Designing a minibinder for an IrrE N-terminal-like domain

The binder covers a largely helical surface of an IrrE N-terminal-like domain-containing protein from Gammaproteobacteria. This surface comprises the target's first helix, a helix near its far end and neighboring loops, and it mixes hydrophobic side chains with acidic ones. All structures and outcomes here are computed, and no binder has been made or tested.

Target sequence: MELCAVLLSWVFTLSDYHRVDNECPEMRMVSHSWLEEQACNGRSCKVLGWYPGDGDVVYLDDRMDLENNIFHTSVALHEIVHWLQGRQGAVLENCEQSIAAEREAYNIQSQFLVEYGTYYPVGSVVPMLRCEEPDEQQEG

Starting binder, 91 residues: MDLENLQKFKKGIEGLSESEFDFLLGMLEKHLQQLKDKLERLNKEEDTEDIREQREKIEGLIESTEARIEVTKEVKEEEMRRRRRRRRRRR

This is the structural model for those sequences.
């Protein structure tokens, strides 16, 4: 509960998003295999978080330690950005808009990690994404 | 310290509950201690240009984290005082 509100405050600090209400998504911990089924069409993948594009639930790998591992905390922050994108009317009608949404989430996540004195190469796959073959959506 | 960055942080934390302010303070204070511990380890290293640059970065983060802790305490006190005043003045 408190963690989500605190992460939202960081998103507001690091972006142009602003508080509209006091709501926060549910951060639901799920198995890795569940994430692979939902976000990777059942294929093996390294997904750690997922937001399905609507609703008020973000899904996070239950092997993560959100309070003691800042990289894992940043994964939760990344999915919360997607939730905000959906709530504030982000239009994801084509591949380019989807890539832009991922780039935004990775940029905010990266800024969060810099504030914690840590470097993780989050979003390194984004420059490789191509819109001619939408075989896989980048989830985080 | 970048004053604009700190003001944006201040706006971002307005509206937190008392328990949420306390949770944020706990995170910031834990982070501050981690930064101080890292600086202490760097101070034991040989004084190379790389180590000097890392120390300066960590020192900057310590300063900004200390500022965020102080702002968080100020905003918490102001919000809790304002909420107490509203309760006393209601019907």
């Amino acid at each position: 509960m408190e963690l989500c509100a605190v992460l939202l405050s960081w998103v507001f600090t690091l972006s142009d998003y602003h508080r509209v209400d006091n709501e926060c998504p549910e951060m639901r911990m799920v198995s890795h295999s569940w994430l692979e089924e939902q976000a990777c069409n059942g294929r093996s993948c390294k997904v750690l978080g997922w937001y399905p594009g609507d609703g008020d639930v973000v899904y996070l790998d239950d092997r993560m330690d959100l309070e003691n591992n800042i990289f894992h905390t940043s994964v939760a922050l990344h999915e919360i950005v997607h939730w905000l994108q959906g709530r504030q009317g982000a239009v994801l009608e084509n591949c380019e808009q989807s890539i832009a949404a991922e780039r935004e989430a990775y940029n905010i996540q990266s800024q969060f990690l810099v504030e914690y004195g840590t470097y993780y190469p989050v979003g390194s796959v984004v420059p490789m994404l191509r819109c001619e073959e939408p075989d896989e959506q980048q989830e985080g | 310290m970048d004053l604009e960055n700190l003001q944006k942080f201040k706006k971002g934390i307005e509206g937190l509950s008392e328990s949420e302010f306390d949770f944020l303070l706990g995170m910031l204070e834990k982070h501050l201690q981690q930064l101080k511990d890292k600086l202490e380890r760097l101070n034991k290293e040989e004084d190379t240009e790389d180590i000097r640059e890392q120390r300066e970065k960590i020192e900057g983060l310590i300063e900004s984290t200390e500022a965020r802790i102080e702002v968080t305490k100020e905003v918490k006190e102001e919000e809790m005082r304002r909420r107490r005043r509203r309760r006393r003045r209601r019907r």

Target residues are called "target" below, and all others belong to the binder. Each candidate is built from, and compared with, the best design so far, called the working design.

1. Do K8L, I13H, E20K and H31I together sacrifice predicted binding strength? Yes, a great deal, and the model cannot place the binder reliably. In the working design, K8 in helix 1 touches target T13, hydrogen-bonds to the target S15 backbone and pairs with target D16, while I13 grazes target S9. In helix 2, E20 lies against target E2 and A5, and H31 bonds to the target E115 backbone. Leucine and isoleucine cannot make those side-chain bonds, but no single mutation can be blamed.

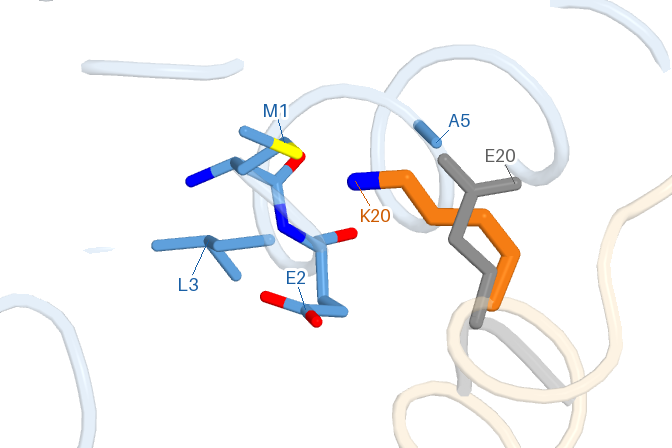
E20K laid onto the earlier pose near target M1, E2, L3 and A5, with the old side chain gray, the new one orange and target residues blue. Throughout, dashed lines are the polar contacts of just the one model drawn; a bond that most other predictions lack is treated as absent in the text.

2. Is S19M with E20D a predicted gain, a loss or neutral for binding? A large loss. At the start of helix 2, methionine still touches target E2 but lacks the hydrogen bond that serine makes to it. Aspartate, one carbon shorter than glutamate, only brushes target E2, A5 and their neighbors. Either change could loosen this end of the interface.

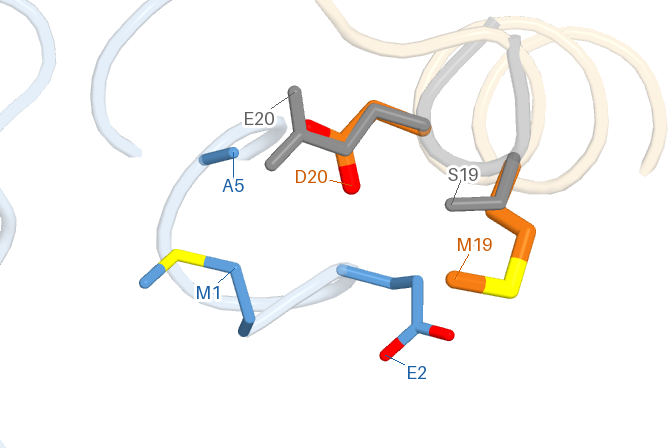
E20D and S19M with target M1, E2 and A5.

3. What is the expected binding outcome of F23Y with S64R? Probably improved binding. In helix 2, tyrosine keeps phenylalanine's packing against target E2, L3 and V6, though not target E67. In helix 3, S64 has no lasting contact, whereas the long, positive arginine reaches target E115 and forms a salt bridge. M27 also gains target Y116, and K30 bonds to the target E67 backbone. The salt bridge is a plausible cause, though neither mutation is tried alone. This becomes the working design.

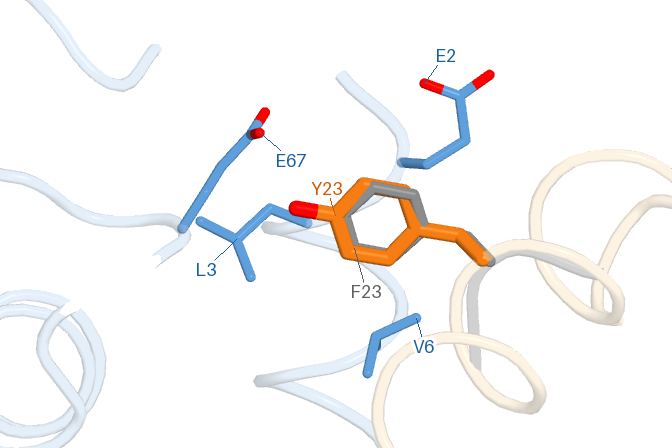
F23Y with target E2, L3, V6 and E67.

4. Do Y23K and K57Y confer better predicted recognition of the target? No, recognition is about the same. Lysine preserves the packing against target E2, L3 and V6 and adds a salt bridge to target E67. In helix 3, tyrosine replaces an unengaged lysine, bonding to the target V114 backbone and touching target Y119. The added contacts bring no clear benefit, and the working design stands.

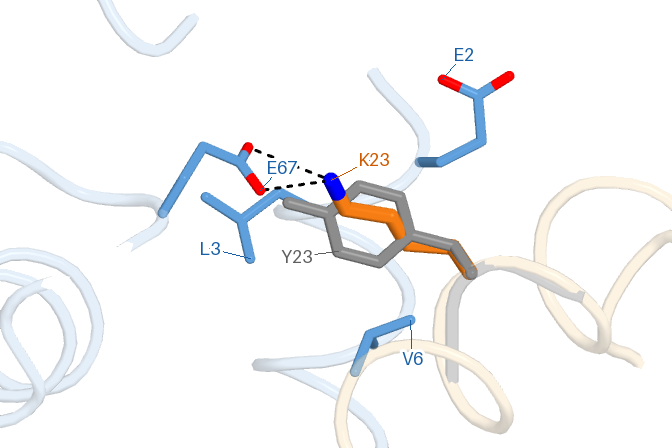
Y23K with target E2, L3, V6 and E67.

5. Do H31Y and L61M cost binding strength in the model? Yes, strength is sacrificed. Histidine bonds to the target E115 backbone and rests on target Y116, while the larger tyrosine touches and bonds to target E115, Y116 and G117. In helix 3, methionine gives up leucine's faint contact with that region, and elsewhere K8 loses its packing on target T13. These losses may outweigh the new bonds.

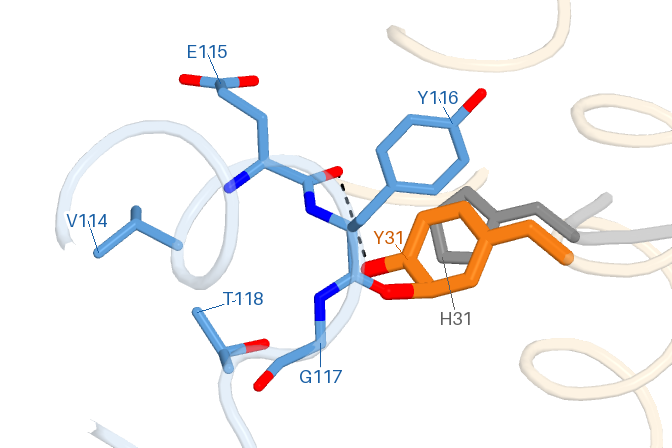
H31Y with target V114, E115, Y116, G117 and T118.

6. Does L28I compute as a gain, a loss or neutral? A loss. Leucine in helix 2 only skims target W10 and Y116, and isoleucine makes no lasting contact, although K8 regains its salt bridge to target D16. Such small contact changes explain little. Isoleucine branches close to the backbone and may fit the helix less well.

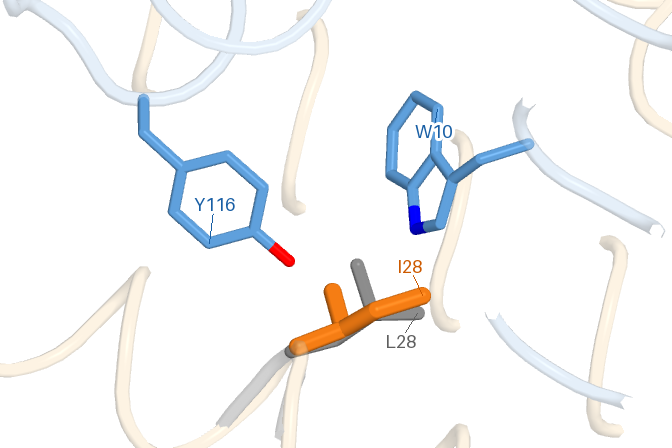
L28I with target W10 and Y116.

7. What is the expected outcome of Y23K alone? Probably unchanged binding. Lysine again covers target E2, L3 and V6 and pairs with target E67, while M27 shifts from target Y116 to target L3. Its hydrocarbon stem and charged tip together seem to compensate for the missing ring. The working design keeps Y23.

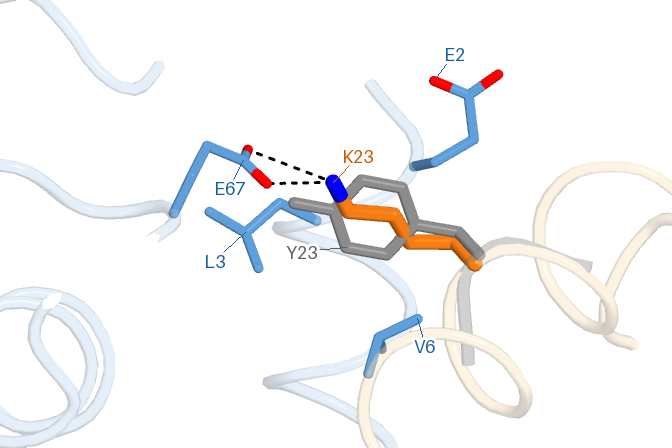
Y23K on its own, beside target E2, L3, V6 and E67.

8. Does R68L improve modelled recognition? No, recognition worsens. Arginine in helix 3 lies against target W10 and forms a salt bridge with target E115, and leucine retains only the packing. The bonds from G12 to target R19 and from H31 to target E115 also disappear, despite new contacts at target Y116 and G117. This position appears to need charge as well as bulk.

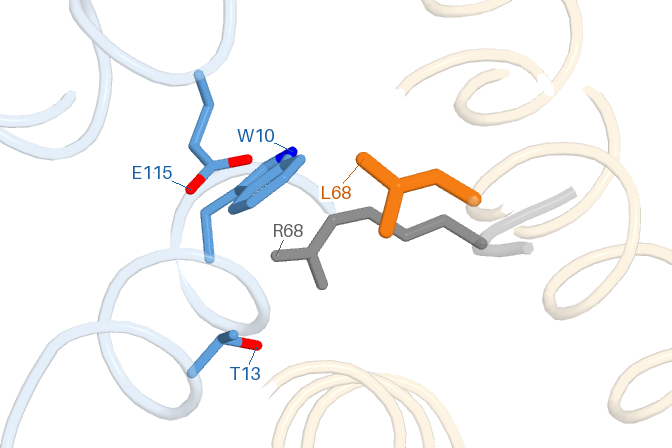
R68L with target W10, T13 and E115.

9. Does H31N sacrifice predicted strength? No, strength improves. Like histidine, asparagine bonds to the target E115 backbone and sits against target Y116, so the contacts do not explain the gain. The compact amide may simply make that bond more comfortably. N31 joins the working design.

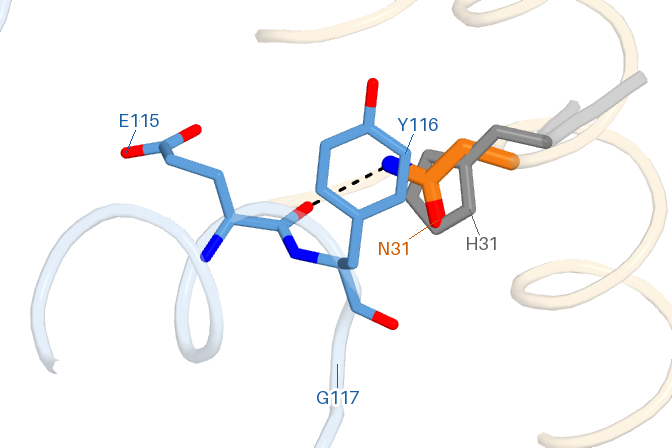
H31N with target E115, Y116 and G117.

10. Is E20V with L35Y modelled as a gain, a loss or neutral? A large loss. Valine keeps glutamate's contacts with target E2 and A5. Farther along helix 2, tyrosine replaces a marginal leucine contact with a bond to the target Y116 backbone. However, K8 loses its bond to target S15, F9 leaves target T13 and L16 leaves target A5. One or both mutations may tilt the binder away from the target's first helix.

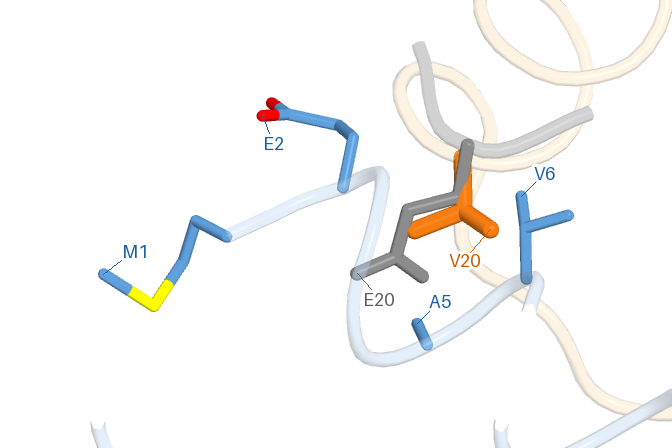
E20V with target M1, E2, A5 and V6.

11. What outcome is expected from E20K with R68L? Probably much weaker binding. Lysine still lies against target E2 and A5, and leucine again keeps target W10 while losing the salt bridge to target E115. The drop exceeds that of R68L alone on an earlier working design. This suggests that reversing the charge at position 20 adds harm, though the contacts do not show why.

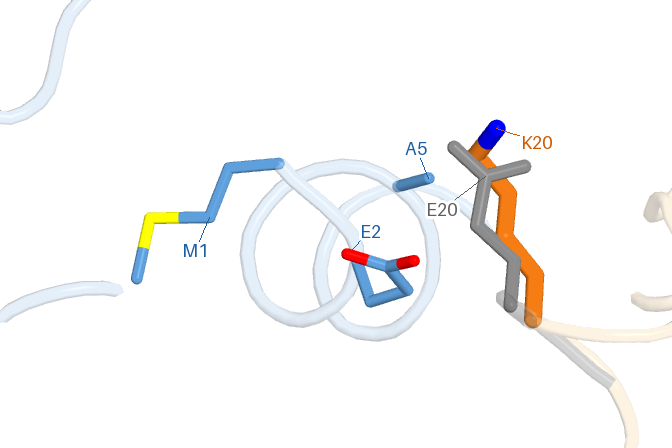
E20K with target M1, E2 and A5.

12. Do I13S and Y23W confer better predicted recognition? No, recognition worsens sharply. Residue 13 goes from grazing target S9 to bonding with it through its own backbone. Tryptophan keeps tyrosine's contacts and adds target E67, while M27 gains target F112. The contacts do not account for the decline. Serine might weaken the binder's own packing, or tryptophan might be too bulky.

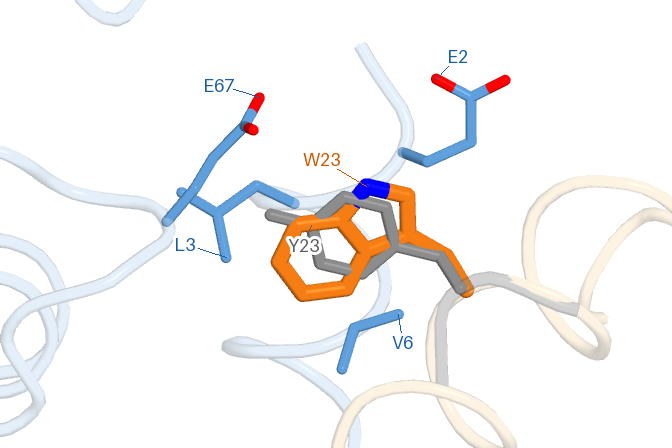
Y23W with target E2, L3, V6 and E67.

13. Do F9L, K30S, N31F and R64S sacrifice computed strength? Yes, severely, and no dependable binding arrangement emerges. The mutations remove the F9 ring from target W10 and T13, the K30 bond to target N68, the N31 bond to the target E115 backbone and the R64 salt bridge to target E115. All three helices are altered at once, so the separate costs are unknown.

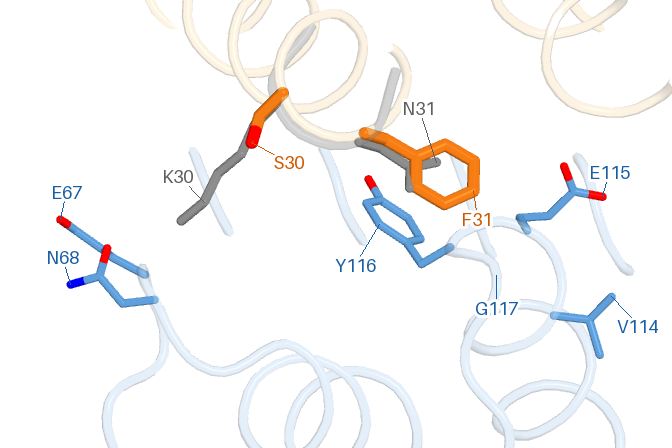
N31F and K30S laid onto the earlier pose near target E67, N68 and V114 through G117.

14. Is E29K a predicted gain, a loss or neutral? Roughly neutral. Neither glutamate nor lysine at this helix 2 position has a lasting contact with the target, which probably explains why the charge reversal matters so little. The working design keeps E29.

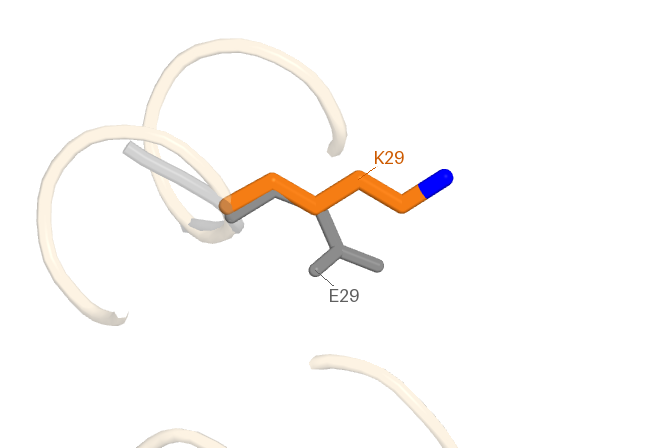
E29K, with no target residue near enough to draw.

15. What is the expected binding outcome of R68I? Probably greatly diminished binding, with the binder's placement now uncertain. Arginine engages both target W10 and target E115. Isoleucine, like leucine, cannot form the salt bridge, and its branching may also hinder packing against the tryptophan.

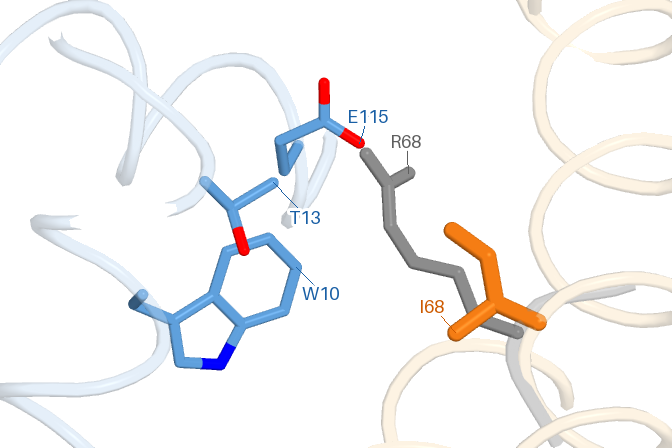
R68I laid onto the earlier pose near target W10, T13 and E115.

16. Do K8D and L16R improve recognition in the model? No, recognition is far poorer, and the binder docks differently. Aspartate loses lysine's contacts with target T13 and S15. In the loop after helix 1, arginine gives up leucine's packing on target A5 and merely brushes target Y119. An acid near target D16 and a charge at a hydrophobic contact are both plausible causes.

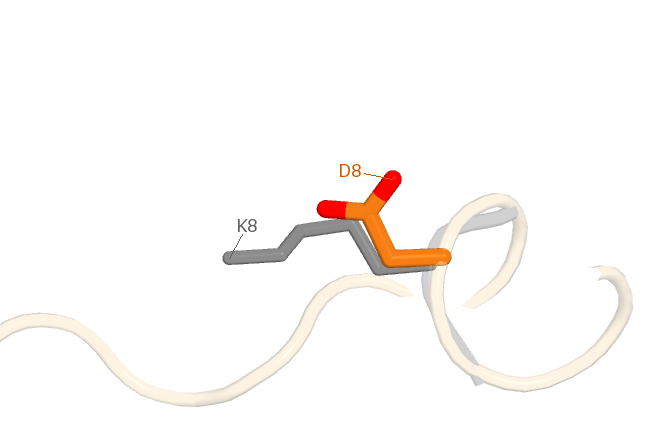
K8D, with the old binder laid onto the new pose and no target residue near enough to draw.

17. Do K8R and N31H sacrifice predicted strength? Yes, strength falls. Arginine keeps the bond to the target S15 backbone and trades packing on target T13 for a bond to its backbone. Histidine stays against target Y116 but here lacks the bond to target E115. Undoing the favorable H31N could explain the loss, so the effect of K8R is unclear.

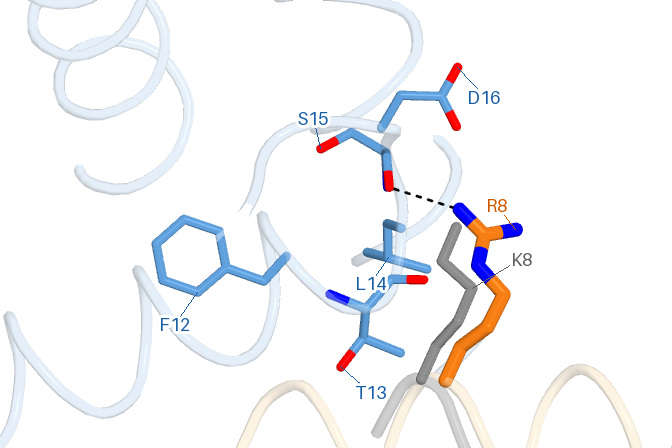
K8R with target F12, T13, L14, S15 and D16.

18. Are E4K, G12A, G15A and E63D together a predicted gain, a loss or neutral? A gain. In helix 1, A12 keeps glycine's backbone bonds to target S9 and R19 and adds packing against target S9 and F12. In the following loop, A15 touches target R19, where glycine has no lasting contact. Positions 4 and 63, in helices 1 and 3, stay unengaged. The new methyl groups probably fill small gaps and stiffen the backbone, though neither is tested alone. All four mutations enter the working design.

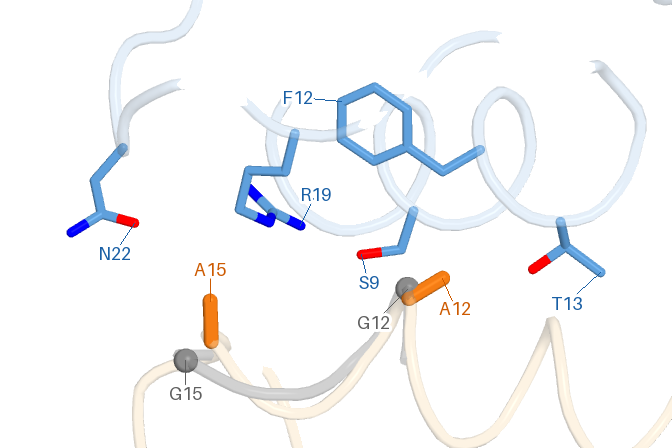
G12A and G15A with target S9, F12, T13, R19 and N22.

19. What outcome is expected from L35I? Probably unchanged binding. Leucine grazes target E115, Y116 and G117, and isoleucine grazes the last two, while M27 picks up target Y116. This peripheral position seems to accept either shape, and the working design keeps L35.

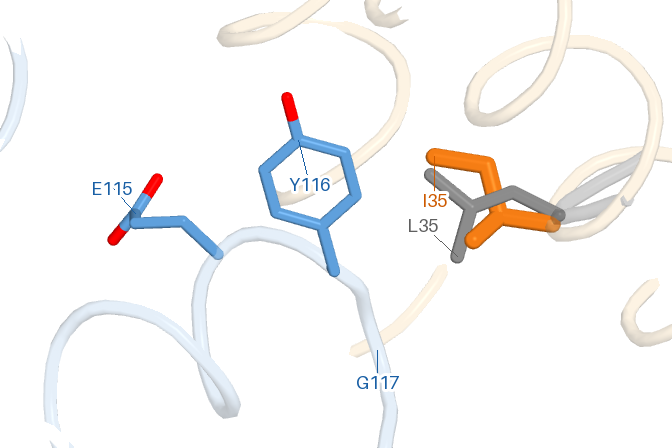
L35I with target E115, Y116 and G117.

The best design overall is candidate 18, which carries E4K, G12A, G15A, F23Y, H31N, E63D and S64R. It is predicted to bind far better than the starting binder, with a confidently modelled interface.

Final sequence: MDLKNLQKFKKAIEALSESEFDYLLGMLEKNLQQLKDKLERLNKEEDTEDIREQREKIEGLIDRTEARIEVTKEVKEEEMRRRRRRRRRRR

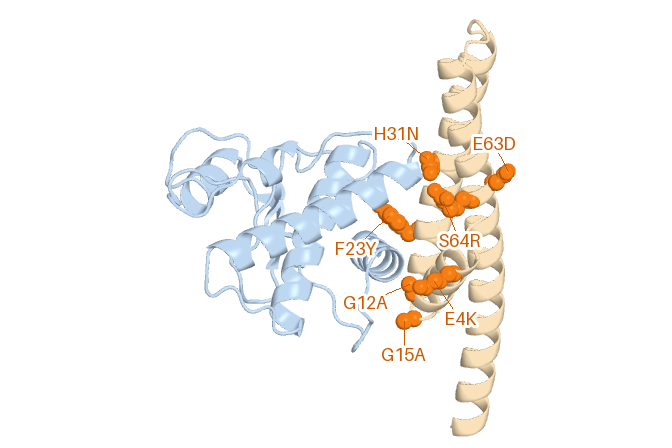
The final complex, with the target pale blue, the binder pale orange and side chains that differ from the start shown as orange spheres.

Along the target's first helix, the predictions favor close packing: F9 on target W10 and T13, L16 on target A5, L24 on target V6, and small alanines at 12 and 15 toward target S9, F12 and R19. Position 23 covers target E2, L3 and V6 about equally well with tyrosine or lysine. Polar contacts border this patch, with K8 bonding to the target S15 backbone, S19 to target E2, and K30 to target E67 and N68.

Around target E115, the predictions favor arginines at 64 and 68 for salt bridges and a compact asparagine at 31 for the backbone bond. L61 packs alongside, and K38 bonds to the target G117 backbone.

They disfavor leucine or isoleucine at 68 and isoleucine at 28. Replacing K8 or E20, or putting a larger ring at 23 or 31, also accompanies predicted losses, though always with other mutations present. Extra contacts alone do not reliably improve predicted binding, especially when established ones are lost.